Designing a minibinder against PqiC

The target is the intermembrane transport lipoprotein PqiC from Escherichia coli.

Target sequence: CSSGEINKNYYQLPVVQSGTQSTASQGNRLLWVEQVTVPDYLAGNGVVYQTSDVKYVIANNNLWASPLDQQLRNTLVANLSTQLPGWVVASQPLGSAQDTLNVTVTEFNGRYDGKVIVSGEWLLNHQGQLIKRPFRLEGVQTQDGYDEMVKVLAGVWSQEAASIAQEIKRLP

Starting binder sequence: SPSEEEIEEIEEMAYELYEEGFSLEEIYEKLVEKFFKDSDDENLLFYIGKLVREYFEEEEEKQ

A model of the two together, with the target as the first chain:
């Protein structure tokens, strides 16, 4: 038990628009965002803060309102949907002609030096062609606190979604 | 939030470690271990971070 009554904060990632927004999700191009996975240290409820090159604090009082992997997948689908005109992007299977996207996130945290880090790799299966890309992006946290950290993380995650959309747009 | 006395202790230790030549990461880690270890105030992580970074930012400006 805690030594007293502690107020807990619960966070959802906002959807942060980072590019041209599509007004319609229509077309014959189908993308199933099959899975976004996180390592065990990100799979718990606590928001993660890096305190050294090798140590983390997993918060007890600043929590994800739902599992982080689900939030990452849902926000990725939302961001890709707005950035890919002519595509239908979903978190469930769409049919036999669909492309599939799988993302492995390895870092998603604030850091003692005032930065936030989003890293991992994604794997796209485009009609049998496999495309794999690593990513490591940084954001700057200019205001203290978990509230600001979550907002910056969401912005950086949206930047990664935009990068994925750019790669997808280049496909024949 | 930390008391004024706790803030003064953190600032004194941060200054001493900085003067001894420890790096930003080393100072941060030592302060977190001493002051955050048994704390329920998770905002202390940010306060300590801001304090330590200020020492190194002032050093850069004076060069």
């Amino acid at each position: 038990c805690s030594s007293g009554e502690i107020n807990k904060n619960y966070y959802q990632l906002p959807v942060v628009q980072s590019g041209t927004q599509s007004t319609a999700s229509q077309g014959n191009r189908l993308l199933w965002v099959e899975q976004v996975t996180v390592p065990d240290y990100l799979a718990g409820n606590g928001v993660v803060y890096q305190t050294s090159d090798v140590k983390y604090v997993i918060a007890n009082n600043n929590l994800w309102a739902s599992p982080l992997d689900q939030q990452l997948r849902n926000t990725l689908v939302a961001n890709l949907s707005t950035q890919l005109p002519g595509w239908v992007v979903a978190s469930q299977p769409l049919g036999s002609a669909q492309d599939t996207l799988n993302v492995t996130v390895t870092e998603f945290n604030g850091r003692y030096d005032g930065k936030v880090i989003v890293s991992g790799e994604w794997l796209l299966n485009h009609q049998g062609q496999l495309i794999k890309r690593p990513f490591r992006l940084e954001g700057v946290q200019t205001q203290d606190g978990y509230d600001e950290m979550v907002k910056v993380l969401a912005g950086v995650w949206s930047q990664e979604a935009a990068s994925i959309a750019q790669e997808i747009k280049r496909l024949p | 939030s930390p008391s004024e006395e706790e803030i003064e202790e953190i600032e004194e230790m941060a200054y001493e470690l900085y003067e001894e030549g420890f790096s930003l990461e080393e100072i941060y880690e030592k302060l977190v271990e001493k002051f955050f270890k048994d704390s329920d105030d998770e905002n202390l992580l940010f306060y300590i971070g801001k304090l330590v970074r200020e020492y190194f930012e002032e050093e850069e400006e004076k060069q």

Nothing here was measured: the structures and all effects on binding are a model's predictions.

What happens when F46I replaces an aromatic ring in the binder's third helix?

Result: The modelled interface improves slightly, and this variant becomes the baseline. F46 lay against target Y49, Q141, D144, G145 and Y146. Isoleucine gives up Q141 but reaches M149, while the backbone of binder Y47 gains a hydrogen bond to target D144. A compact, branched hydrophobe may sit more snugly here.

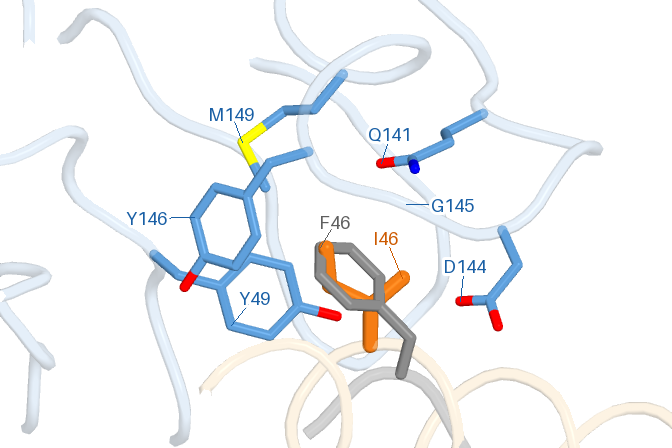
F46I, with the old side chain gray, the new one orange, and target residues including Y49, Y146 and M149 blue. Throughout, dashed lines are the polar contacts of just the one model drawn; the description keeps to bonds found in a majority of the models.

How does L45W, one position earlier in that helix, fare?

Result: The modelled interface deteriorates sharply, so L45 stays. Tryptophan keeps leucine's contacts with target strand residues Y49 and V57 and adds T51. However, binder Y47 loses its bond to target D144, and binder R53 leaves target G114. The bulky ring probably displaces the helix.

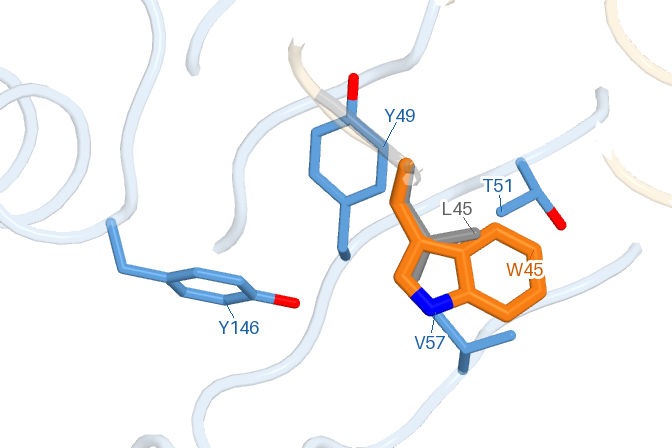
L45W beside target Y49, T51, V57 and Y146.

What does a small polar side chain do at binder position 46, as in I46S?

Result: The modelled interface deteriorates, and I46 is kept. Serine hydrogen-bonds to the backbone of target G145, and binder K50 gains a salt bridge to target D144, but packing against target Y146 and M149 disappears. The new polar contacts apparently cannot repay that hydrophobic loss.

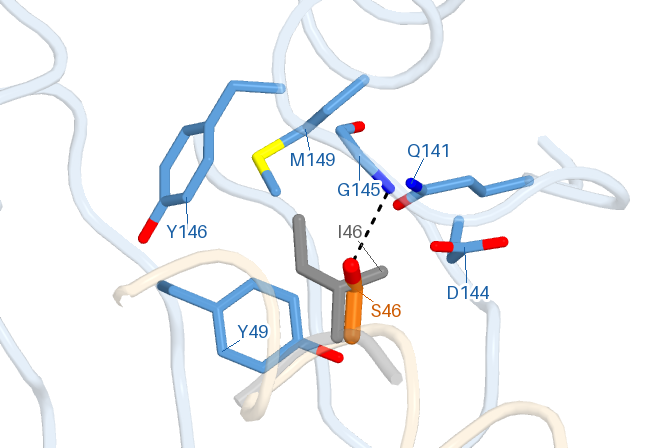
I46S among target Y49, D144, G145, Y146 and M149.

What follows from combining D40F and E42Q, in the binder's loop, with R53W in its third helix?

Result: The modelled interface deteriorates greatly, and none is kept. In the baseline, the D40 backbone bonds to target N61, E42 to target N60, N61 and N62, and R53 to the backbone of target Y112. The variant cannot be placed reliably on the target, so its contacts are unknown, and no single substitution can be blamed.

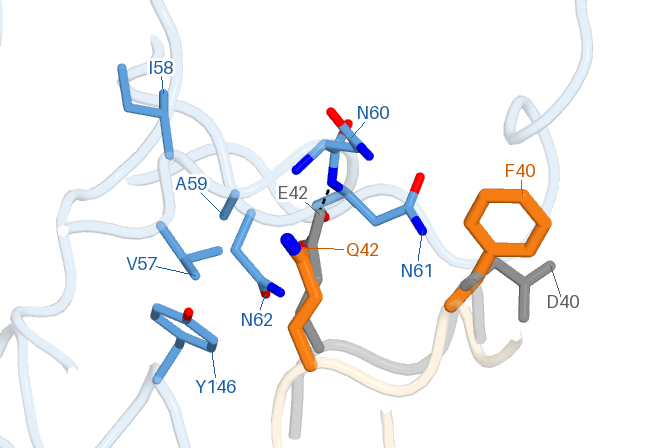
E42Q and D40F near target A59, N60, N61, N62 and Y146.

How does the binder respond to the lone loop substitution E42I?

Result: A large deterioration of the modelled interface leaves the baseline unchanged. Glutamate rested against target A59 and Y146 and hydrogen-bonded along the backbone from N60 to N62. With isoleucine, no dependable binding arrangement emerges. Its side chain cannot form those bonds, which suggests that they anchor the binder.

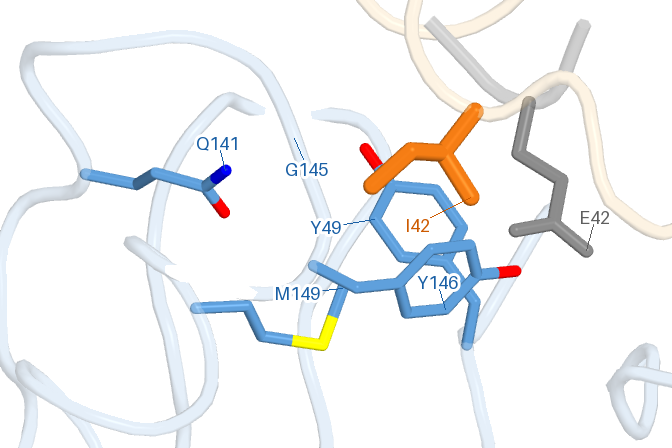
E42I, with the old binder overlaid on the new pose, near target Y49, Y146 and M149.

What is the effect of R53H in the binder's third helix?

Result: The modelled interface deteriorates, so R53 remains. Arginine bonded to the backbone of target Y112 and lay along D113 and G114. Histidine touches Y112 and D113 but loses the bond and G114, while binder I46 and Y47 lose contact with target D144. Its shorter reach may be responsible.

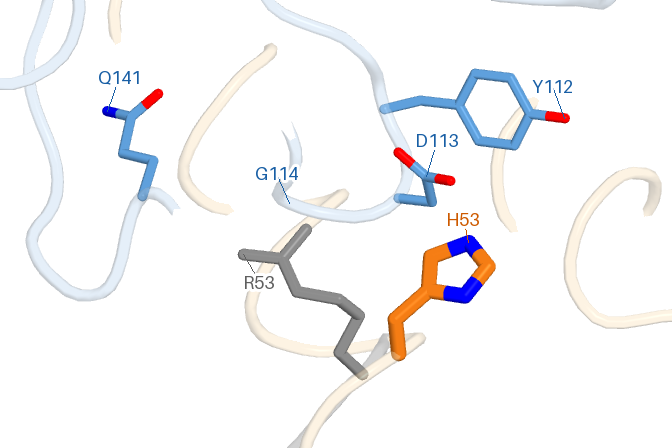
R53H beside target Y112, D113 and G114.

Does removing a charge from the binder's second helix with E25M matter?

Result: The modelled interface is essentially unchanged, and E25 stays. Glutamate touched target Y112 and sat near the similarly charged target D53. Methionine removes that pairing and contacts target S52, D53 and Y112. These contacts look favorable and do not explain the lack of gain.

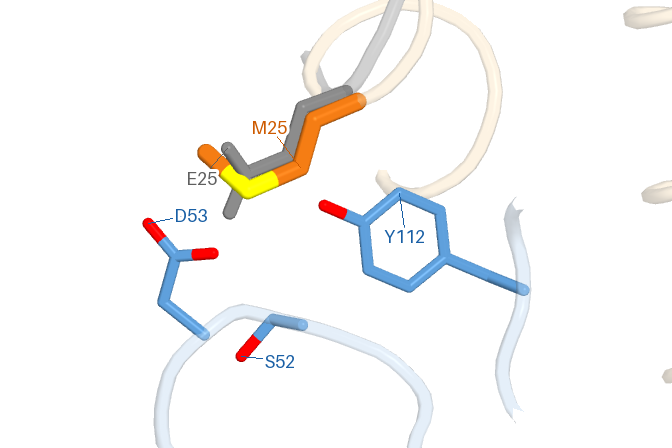
E25M beside target S52, D53 and Y112.

What comes of Y47V in the binder's third helix?

Result: The modelled interface improves, and V47 joins the baseline. The backbone hydrogen bond from Y47 to target D144 gives way to valine packing against that residue. Binder N43 also gains hydrogen bonds to target D144 and the G145 backbone. The smaller side chain may let the helix settle against this target loop.

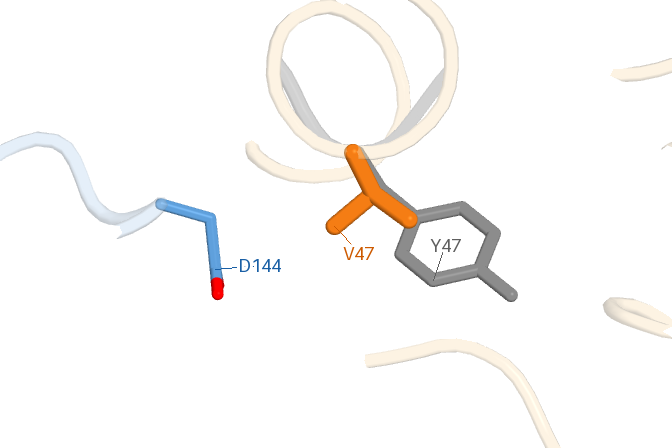
Y47V next to target D144.

How does a neutral amide compare with the binder's arginine in R53N?

Result: With asparagine the modelled interface deteriorates, and R53 is again retained. The bond to the target Y112 backbone and the D113 contact survive, but the G114 contact does not. Binder L24 also leaves target Y112, and binder D40 loses its bond to target N61. Together with R53H, this suggests that arginine's length or charge matters beyond its hydrogen bond.

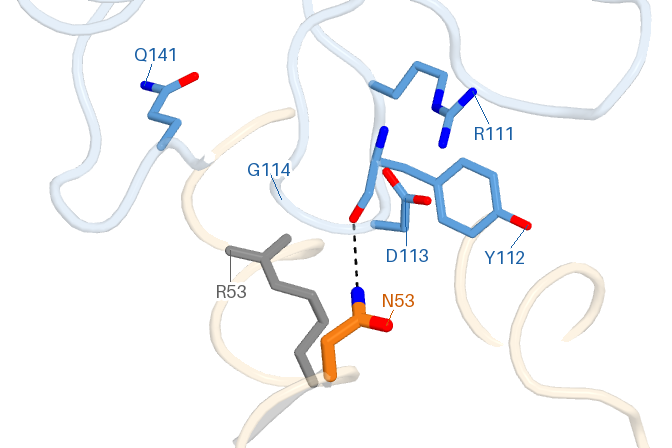
R53N near target R111, Y112, D113 and G114.

What if A14I, Y28V and G49A are made together, one in each binder helix?

Result: The modelled interface improves slightly, and all three are carried forward. Position 14 has no lasting target contact before or after. V28 keeps tyrosine's contact with target Y112 but loses T51, which binder L45 now meets. A49 rests against target Y112, which glycine only grazed. The added methyl group could help both packing and helix stability, though no substitution's share is isolated.

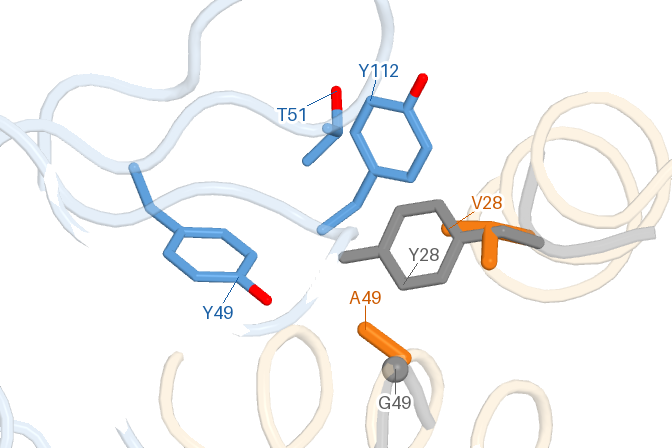
Y28V and G49A near target Y49, T51 and Y112.

How do N43S, I46N and V47Y, all in the binder's third helix, fare together?

Result: The modelled interface deteriorates severely, and the baseline stands. S43 lacks asparagine's hydrogen bonds to target D144 and G145. N46 bonds to target Q141 and the G145 backbone but loses Y146 and M149, and Y47 only brushes target D144. This echoes the earlier preferences for I46 and V47, although the three effects cannot be separated.

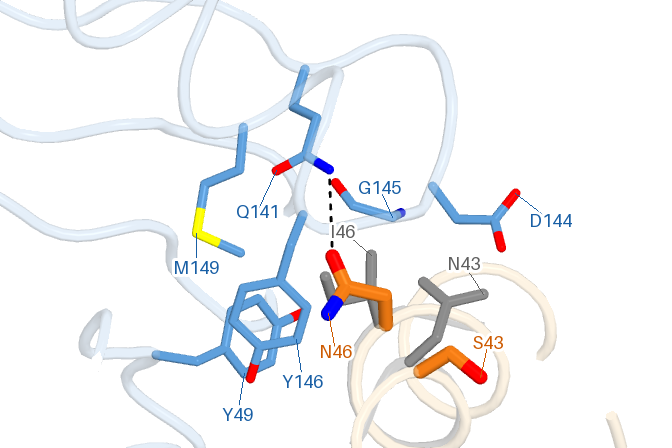
I46N and N43S near target Q141, D144, G145, Y146 and M149.

What does E42T, which places a hydroxyl group in the binder's loop, do?

Result: The modelled interface deteriorates steeply, so E42 is kept. Threonine touches target A59 and bonds to Y146, but glutamate's network with target N60, N61 and N62 is gone. Binder S39 picks up target N60, while binder N43 loses its bonds to target D144 and G145. Like isoleucine, threonine lacks the long reach and carboxylate that this target loop seems to need.

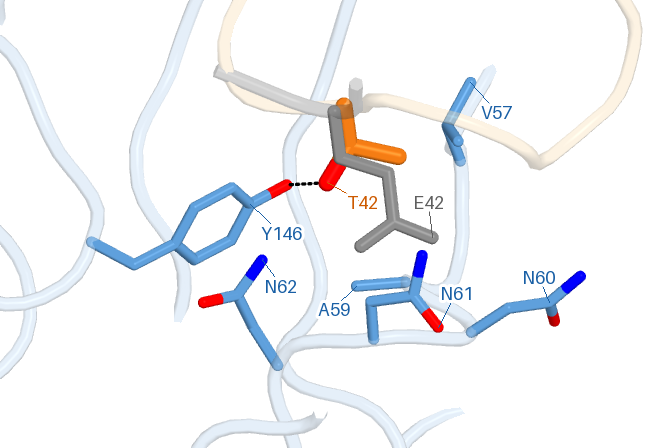
E42T beside target A59, N60, N61, N62 and Y146.

What happens when E25K, D40H and V47R make the binder less negative?

Result: The modelled interface deteriorates greatly, and the set is dropped. K25 turns a like-charge pairing with target D53 into a salt bridge but loses the bond to its backbone. R47 exchanges packing for a salt bridge with target D144. H40 loses the backbone bond to target N61, and binder E29 and N43 lose bonds to target S52 and D144, respectively. These losses may outweigh the new charge pairs, but the responsible substitution is unclear.

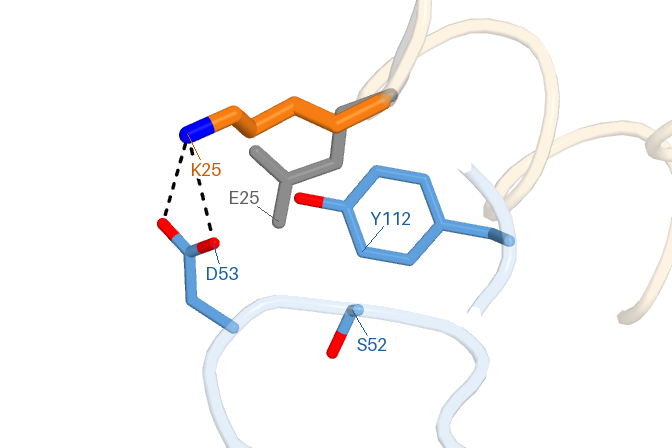
E25K beside target S52, D53 and Y112.

How does E29T in the binder's second helix combine with L45P and K50R in its third?

Result: A slight improvement in the modelled interface makes this variant the baseline. T29 loses glutamate's hydrogen bond to target S52 and only skims that strand. P45 keeps target Y49 but gives up T51 and V57. R50 preserves lysine's salt bridge with target D144 and adds packing there. Proline is often tolerated near the start of a helix, but the contacts, mostly losses, do not explain the gain or single out a substitution.

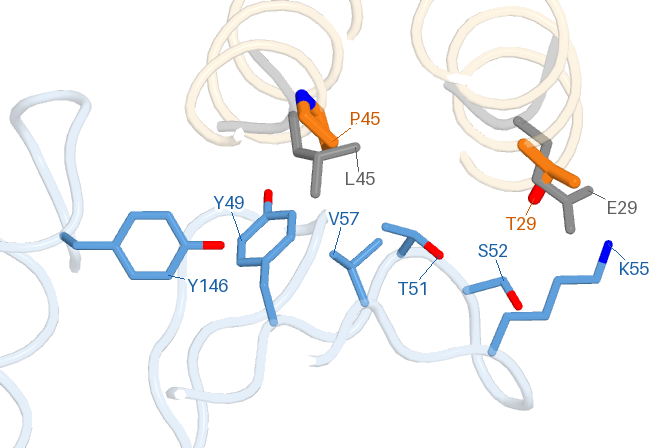
L45P and E29T near target Y49, T51, S52, K55 and V57.

The best design overall carries A14I, Y28V, E29T, L45P, F46I, Y47V, G49A and K50R. Its interface is confidently modelled and predicted to be far better than the starting one.

Final binder sequence: SPSEEEIEEIEEMIYELYEEGFSLEEIVTKLVEKFFKDSDDENLPIVIARLVREYFEEEEEKQ

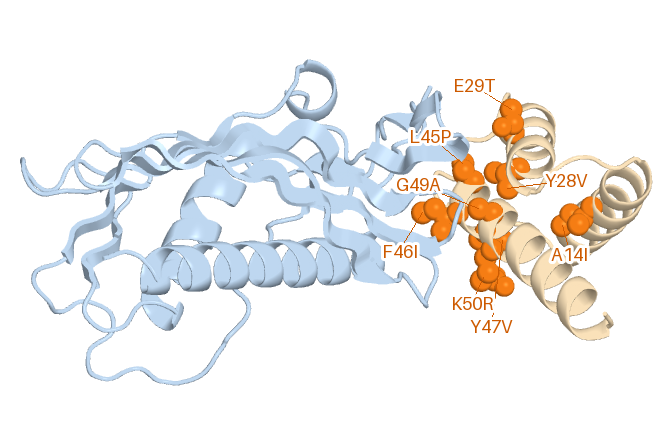
The final complex, with the target pale blue, the binder pale orange and side chains that differ from the start as orange spheres.

The predictions favor a binder anchored by glutamate at 42, hydrogen-bonded to target N60, N61 and N62. They favor a branched hydrophobe at 46, against target Y49, Y146 and M149, a compact valine at 47 beside target D144, and arginine at 53, reaching along target Y112 to G114. In support, binder L24, E25 and A49 surround target Y112, binder F36 and P45 meet target V57 and Y49, and binder E33 and R50 pair with target K55 and D144.

The predictions argue against shortening binder residue 42 or 53, placing tryptophan at 45, or making 46 polar. They also discourage adding salt bridges or hydrogen bonds at the expense of the anchor at 42, the hydrophobic packing at 46, or the contacts around them.